# Variants of a minibinder against a phage immunity repressor

Target, the immunity repressor from Caudoviricetes: MHETLISVMQRNNEVPQPWHKAMLKQGLTNPRTGEPSYNALAKEAGLHTTTVVRLITGRADPRLVERQTLERVAEALSVPLKKVTEWLGESWDATAPPYTPPTGSEVLTSRQRKVLDDLIRTFISDVKYGPGNEESNPRLT

Starting binder: SKESRERVRRVEKRLAELKASIDAAIANPKSPAQRERLKDVFDTYLVIKSNVDEDVGKDPDGYTEALEQKAFAALEKAEKALEAA

Backbone model:
Amino acid sequence: MHETLISVMQRNNEVPQPWHKAMLKQGLTNPRTGEPSYNALAKEAGLHTTTVVRLITGRADPRLVERQTLERVAEALSVPLKKVTEWLGESWDATAPPYTPPTGSEVLTSRQRKVLDDLIRTFISDVKYGPGNEESNPRLT
Amino acid sequence: SKESRERVRRVEKRLAELKASIDAAIANPKSPAQRERLKDVFDTYLVIKSNVDEDVGKDPDGYTEALEQKAFAALEKAEKALEAA
């Protein structure tokens, strides 16, 4: 059995690690399939399913999540609050797939890479601080 | 029942179509800001799928018309959010 194939199948509509393993351990699963369930974790923690999904998929800024929310998740998973905080930070950091330069980009000079990095940072700023209107971001104007 | 399994099939087909549409849009976003909005739509899809999976898992032969209509209402809202993204 190939672990990579199972991981790919689990990622398509599934709870990512390390949340996946922790939820399995606590039986927070769909009883028909045995797969981890966002709804089951939300019910156990006394949270809305949307809240749990956003935490795990990295849409919630860790600095803005209420401590009580983190405590409820930690209790539901029977893990230390510190671990939940770490996992939340990892989900936040992994929100977008890491940018992977195109094949062949290893021939670029350091100067060329810096120009690309600066452009990428500009786009990141537009995404984070623009309401979909490029003219309103004060960092770029 | 046969009716219940057919309702589940319809809901799951529509979920799969929504996921495919979201994936296609994320692959070719119109702007970085739109891509972030599309990821929010994908999170909505995950919530809907988790709720449907739970309702089906309780009793797949008991997936009522009321549950189907609830899922369709949520799917319609997500589909509109996709169009507006």

All structures and binding outcomes here come from computation, not from measurement.

## The middle of the second helix

What do Lys39Gly, Asp43Met and Val47Asp do to the starting binder, the first template?

Predicted binding is greatly reduced, and no reliable pose emerges. In the template, Lys39 rests against target Arg59, while Asp43 hydrogen-bonds to target Thr57 and forms a salt bridge with that arginine. Binder Val47 nestles against target Thr49, Thr50 and Val53. Burying a charge there is plausibly costly, and glycine may loosen the helix.

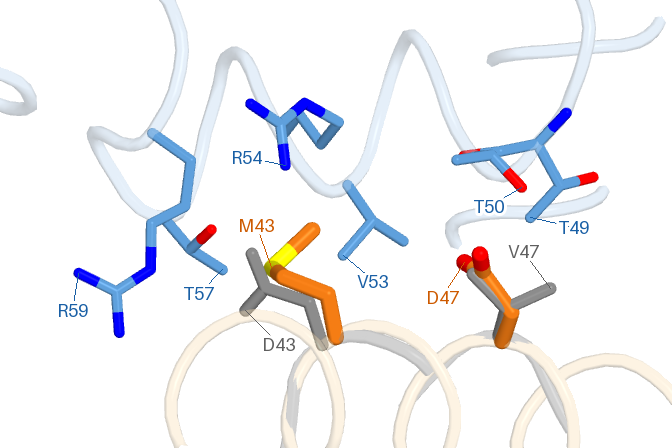
Asp43Met and Val47Asp, old side chains gray and new ones orange, with target Thr49, Val53 and Arg59 in blue. Here and below, any dashes link polar atoms that lie close in one sampled model; only those that persist from model to model count as bonds in the text.

How does a design with Pro32Gln, Asp43Tyr and Val47Ile fare?

The modelled interaction gets much weaker, leaving the binder's placement uncertain. Binder Pro32 has no lasting contact to lose, but positions 43 and 47 both meet target Val53, so enlarging them may crowd that surface.

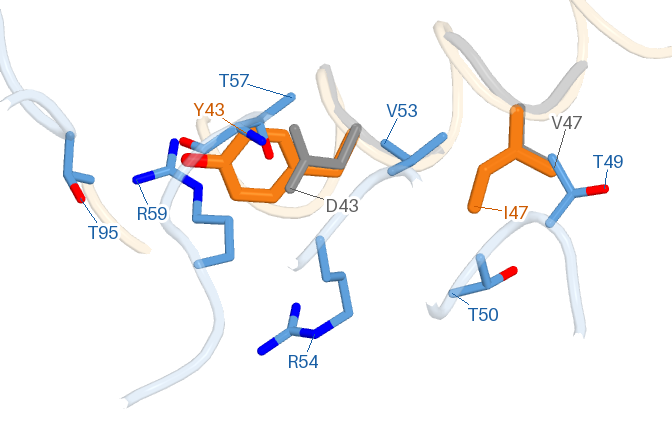
Asp43Tyr and Val47Ile with target Thr50, Val53 and Thr57.

Farther along the helix, what follows from Ser50Phe and Glu54Arg?

The pair is predicted to be severely damaging, with no dependable pose. Phenylalanine cannot reproduce the hydrogen bond from binder Ser50 to the backbone of target Asn39. Binder Glu54 pairs with target Lys43, which arginine would probably repel.

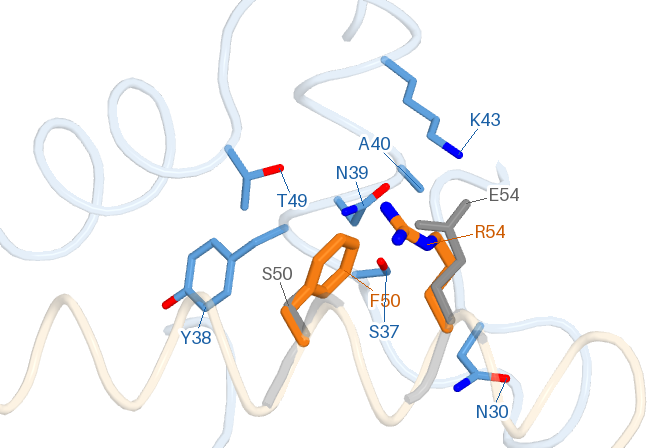
Ser50Phe and Glu54Arg with target Tyr38, Asn39 and Lys43.

What about Pro32Leu, Asp43Arg and Ser50Glu?

The modelled interface deteriorates sharply, and the binder shifts. Its Leu32 makes no steady contact, and its Arg43 keeps the hydrogen bond to target Thr57 but cannot pair with target Arg59. Binder Glu50 hydrogen-bonds to target Ser37 and the neighbouring backbone, while binder Val47 loses target Thr50. The new bonds apparently fail to compensate for the disturbed fit.

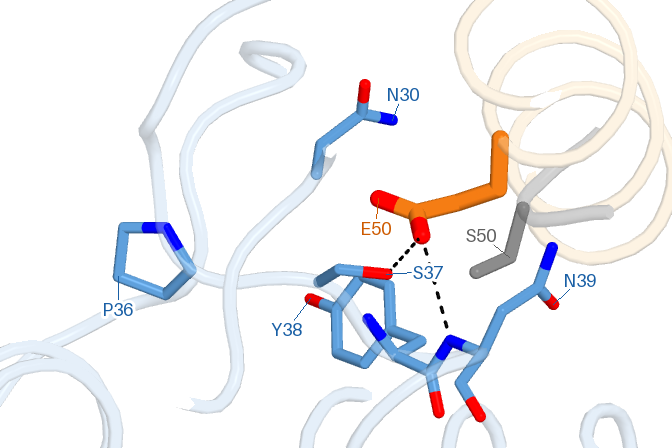
Ser50Glu beside target Ser37, Tyr38 and Asn39.

## Polar contacts and their nonpolar neighbours

How do Lys39Glu, Lys49Tyr and Asn51Gln, also on the second helix, compare with the template?

Predicted binding is essentially unchanged. Binder Glu39 forms salt bridges with target Arg11 and Arg59, and Tyr49 lies against target Asn13 as the lysine did. Binder Gln51 only grazes target Asn39, losing a hydrogen bond. Gains and losses may cancel, or each may be small.

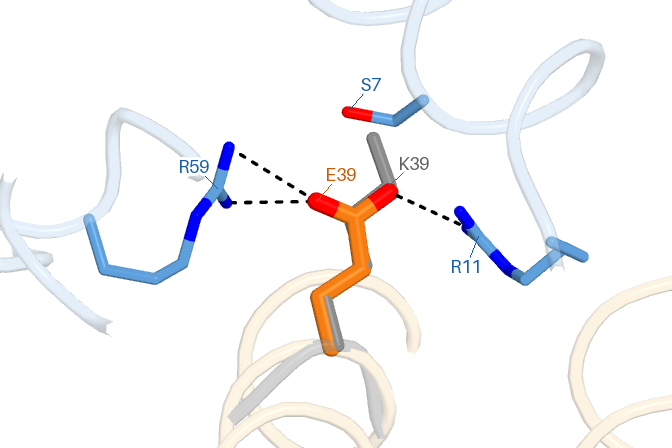
Lys39Glu with target Ser7, Arg11 and Arg59.

What is the effect of Asp40Asn with Leu46Phe?

It is predicted to diminish binding greatly, and the pose is unresolved. Neutral asparagine cannot keep the salt bridges from binder Asp40 to target Arg54 and Arg59. Phenylalanine may also fit poorly where binder Leu46 meets target Val53.

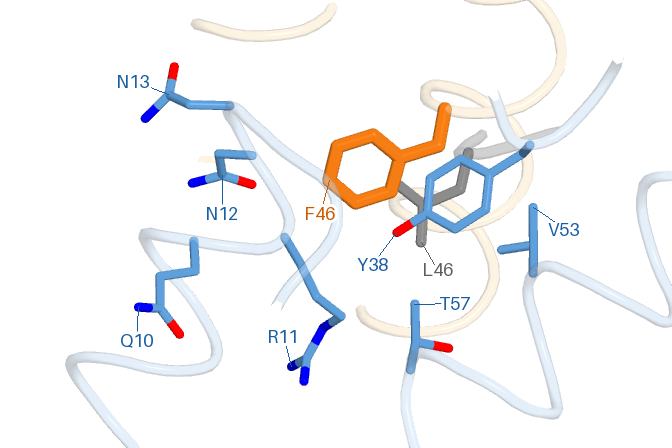
Leu46Phe with target Asn13, Tyr38 and Val53.

What happens with two leucines, Asp43Leu and Glu54Leu?

The modelled interaction gets far weaker, with no trustworthy placement. The original acids pair with target Arg59 and Lys43, respectively. Leucine alters both charge and shape, and this design cannot show which matters, or at which position.

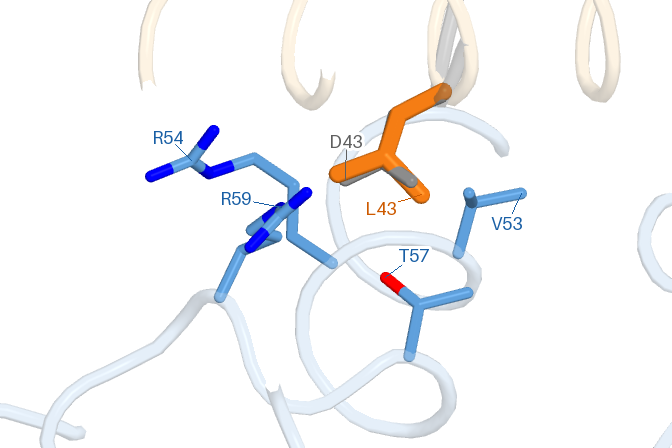
Asp43Leu with target Val53, Thr57 and Arg59.

How does the interface respond to Val47Leu and Ser50Ala?

Predicted binding is steeply reduced, and no clear pose remains. Leucine reaches farther than valine and may crowd target Thr49, Thr50 and Val53. Alanine lacks the hydroxyl that bonds to the backbone of target Asn39. Even conservative changes can be costly in combination.

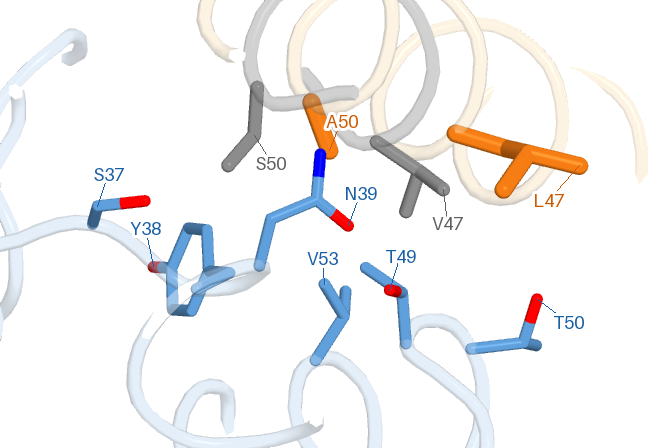
Val47Leu and Ser50Ala with target Tyr38, Asn39, Thr49 and Val53.

What comes of Lys19Gln, on the first helix, together with Asp40Trp?

The modelled interface deteriorates, though less drastically. Binder position 19 gives up target Asn13 and merely brushes target Arg11. Binder Trp40 lies against target Arg54 and Arg59 without the former salt bridges. Packing may be a poor substitute for charge pairing here, although the change at 19 could contribute.

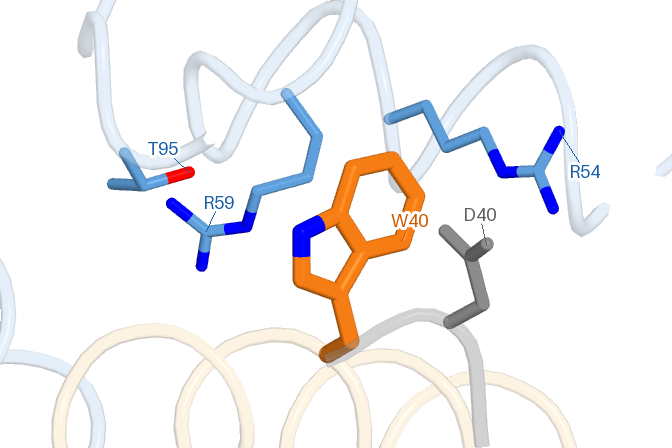
Asp40Trp beside target Arg54 and Arg59.

## The later turns of the second helix

Where do Tyr45Thr and Ser50Val leave the design?

They are predicted to be highly damaging, and the binder cannot be placed reliably. Its Tyr45 touches and hydrogen-bonds to target Asn13, which threonine may be too short to reach. Valine removes the serine hydroxyl and adds a branch beside target Tyr38.

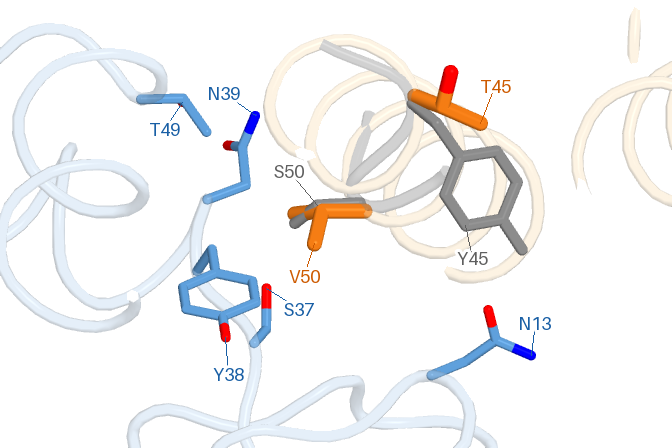
Tyr45Thr and Ser50Val with target Asn13, Tyr38 and Asn39.

What if the changes are Asn51Gly and Glu54Phe?

The modelled interaction gets much weaker, without a settled pose. Both original residues contact target Asn39. Glycine removes a hydrogen-bonding side chain and tends to destabilize helices, while phenylalanine cannot form the salt bridge with target Lys43.

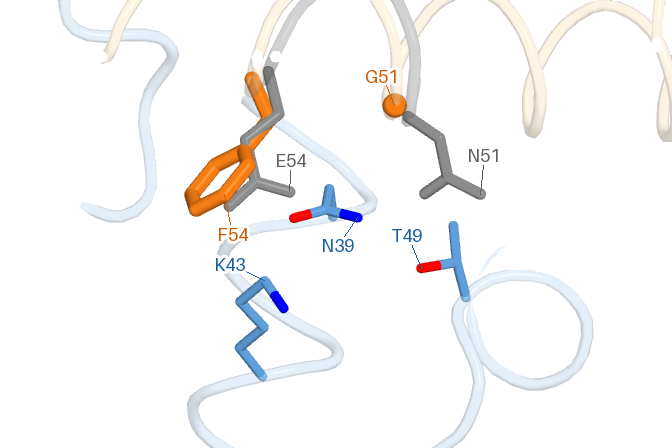
Asn51Gly and Glu54Phe with target Asn39, Lys43 and Thr49.

How do Ala33Phe, Leu46Lys and Asn51Leu perform together?

They are predicted to diminish binding severely, and the pose is in doubt. Binder Ala33, early in the helix, has no steady partner. The other changes plausibly mismatch their surroundings: lysine brings charge to nonpolar target Val53, and leucine cannot hydrogen-bond to target Asn39.

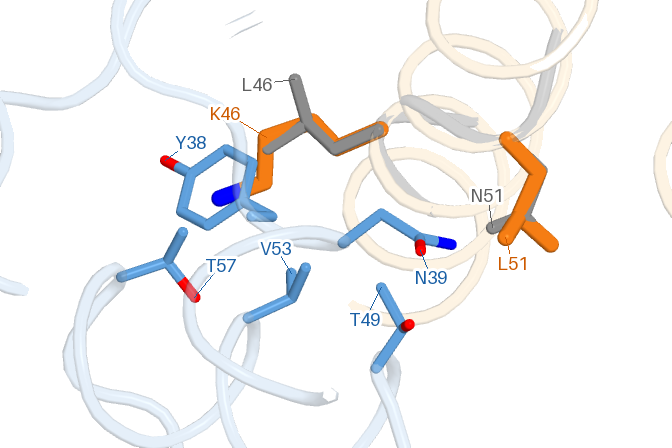
Leu46Lys and Asn51Leu with target Tyr38, Asn39 and Val53.

What results from Asp43Glu and Leu46His?

Predicted binding is greatly reduced, with no convincing arrangement of the complex. Both original residues touch target Val53. Glutamate preserves the charge, so its extra length, the polar histidine ring or both may be responsible.

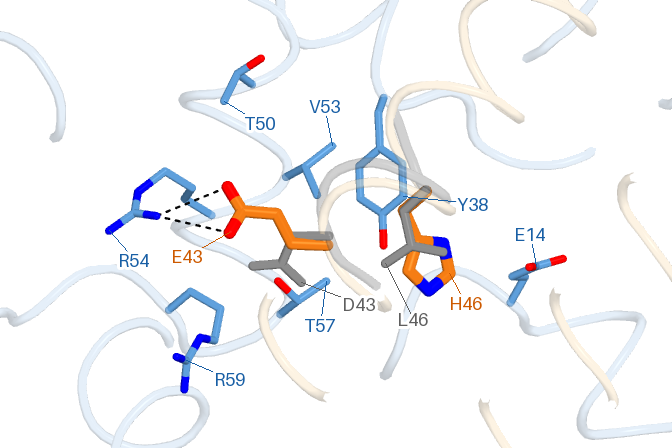
Asp43Glu and Leu46His with target Tyr38, Val53 and Arg59.

## Around target Arg59 and the periphery

What do Lys39Trp and Lys49His, both on the second helix, bring?

They are predicted to be tolerated, leaving the template in place. Binder Trp39 keeps contact with target Arg59 and spreads onto target Ser7 and Arg11, while His49 adds a hydrogen bond to target Asn13. The contacts do not explain why these additions yield no advantage.

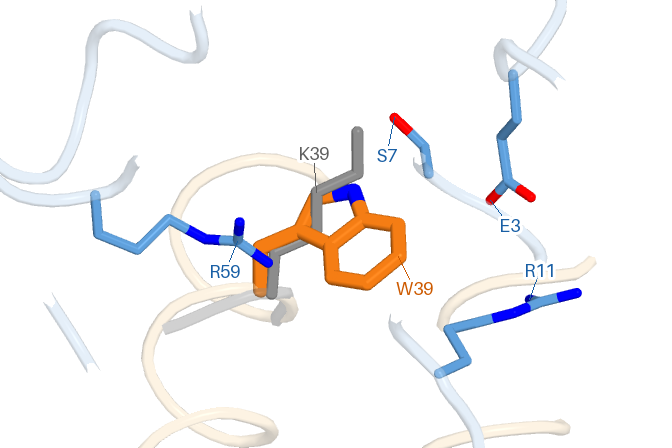
Lys39Trp with target Ser7, Arg11 and Arg59.

What of Glu36His and Phe42Pro in that helix, with Pro60Val in the following loop?

Predicted binding is about unchanged, and the changes are not kept. Binder position 36 loses its salt bridge to target Arg59, while Val60 reaches target Arg32, perhaps compensating. Position 42 has no steady contact before or after. Proline usually disrupts helices, yet no net penalty shows here.

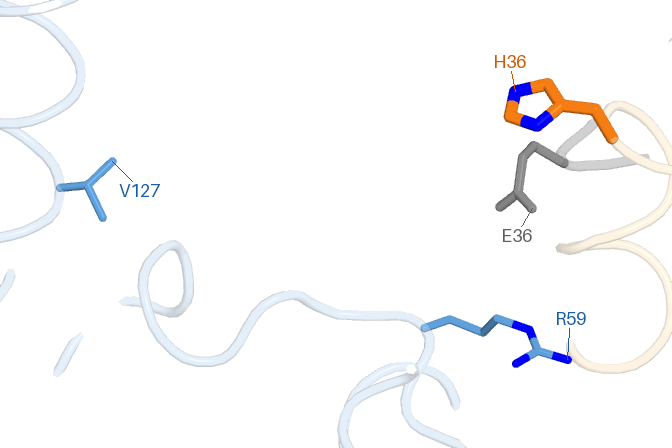
Glu36His with target Arg59 and Val127.

How does Lys39Leu fare alongside Ala74Asp, on the third helix?

The pair is predicted to boost binding and forms the new template. Binder Leu39 rests against target Arg59 without lysine's like charge, the pose shifts, and binder Glu54 reaches target Pro31. Relief of repulsion seems an incomplete explanation, since the designs with glutamate or tryptophan at 39 gain nothing. Leucine's shape may help, or binder Asp74, which has no steady target contact, may act indirectly.

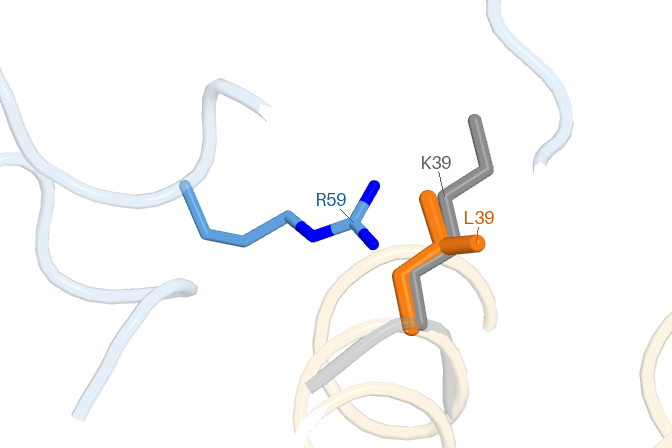
Lys39Leu beside target Arg59.

## From the centre to the far end of the second helix

On this template, what do Asp43Val and Asp53Gln do?

The modelled interaction gets stronger, and both are carried forward. Binder Val43 gives up the polar bonds to target Thr57 and Arg59 and sits against target Leu5 and Val53. Position 53 goes from grazing target Asn30 to a backbone hydrogen bond with it. As the binder shifts, its Ile26 meets target Met9 and its Glu36 pairs with target Arg59, though its Asp40 loses the salt bridge to target Arg54. Compact valine may suit this nonpolar patch better than the longer replacements, but no design changes 43 alone.

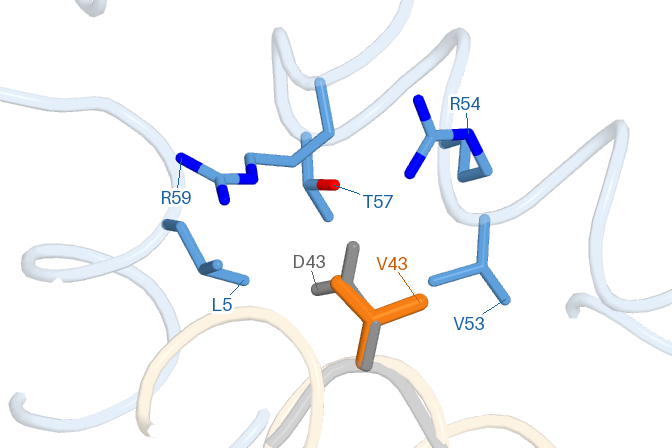
Asp43Val with target Leu5, Val53, Thr57 and Arg59.

What follows from Asn51Gln, Gln53Asp and Glu54Asp?

The modelled interface improves, and this design becomes the template. Where binder Glu54 simply touches target Asn39, the shorter Asp54 also hydrogen-bonds to it and to target Ser37. Binder Gln51 loses hydrogen bonds to target Asn39 and Thr49, while the restored Asp53 retains the backbone bond with target Asn30. The new bonds at 54 are a plausible source of the gain, but the three effects cannot be separated.

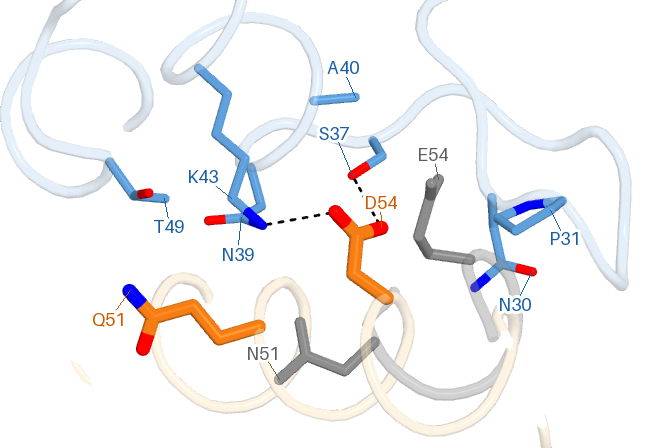
Glu54Asp and Asn51Gln with target Ser37, Asn39 and Thr49.

## The whole interface

This last design is the best overall, with predicted binding greatly improved over the start. It carries Lys39Leu, Asp43Val, Asn51Gln, Glu54Asp and Ala74Asp.

Its sequence: SKESRERVRRVEKRLAELKASIDAAIANPKSPAQRERLLDVFVTYLVIKSQVDDDVGKDPDGYTEALEQKAFADLEKAEKALEAA

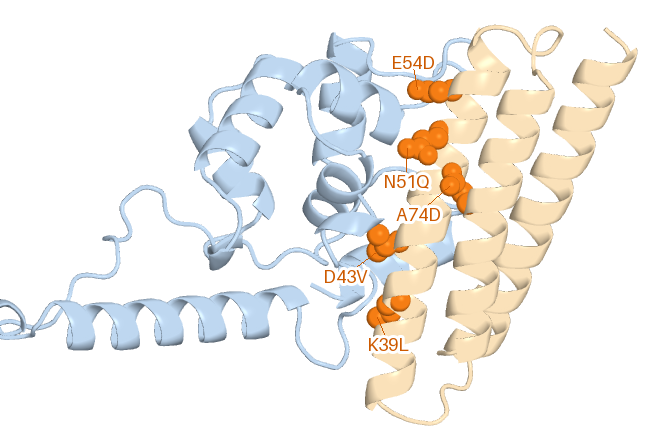
The final complex, target pale blue and binder pale orange, with side chains that differ from the start as orange spheres.

The predictions favor a second helix with a closely fitted nonpolar face. Binder Leu39, Phe42, Val43, Leu46 and Val47 cover a surface that includes target Leu5, Val8, Met9 and Val53, with compact valines preferred at 43 and 47.

Around that face, they favor polar partners: acids at binder 36 and 40 for target Arg59, tyrosine at 45 for target Asn13, and short hydrogen-bonding side chains, Ser50 and Asp54, for target Ser37 and Asn39. Binder positions 36 and 49 appear comparatively permissive.

They disfavor designs with long or bulky side chains at 43, larger or charged ones at 47, aromatic or charged ones at 46, a neutral residue at 40, replacements for Ser50, or nonpolar residues at 51 and 54. Because every design combines changes, these preferences remain inferences, but they suggest that fit matters more than simply adding contacts.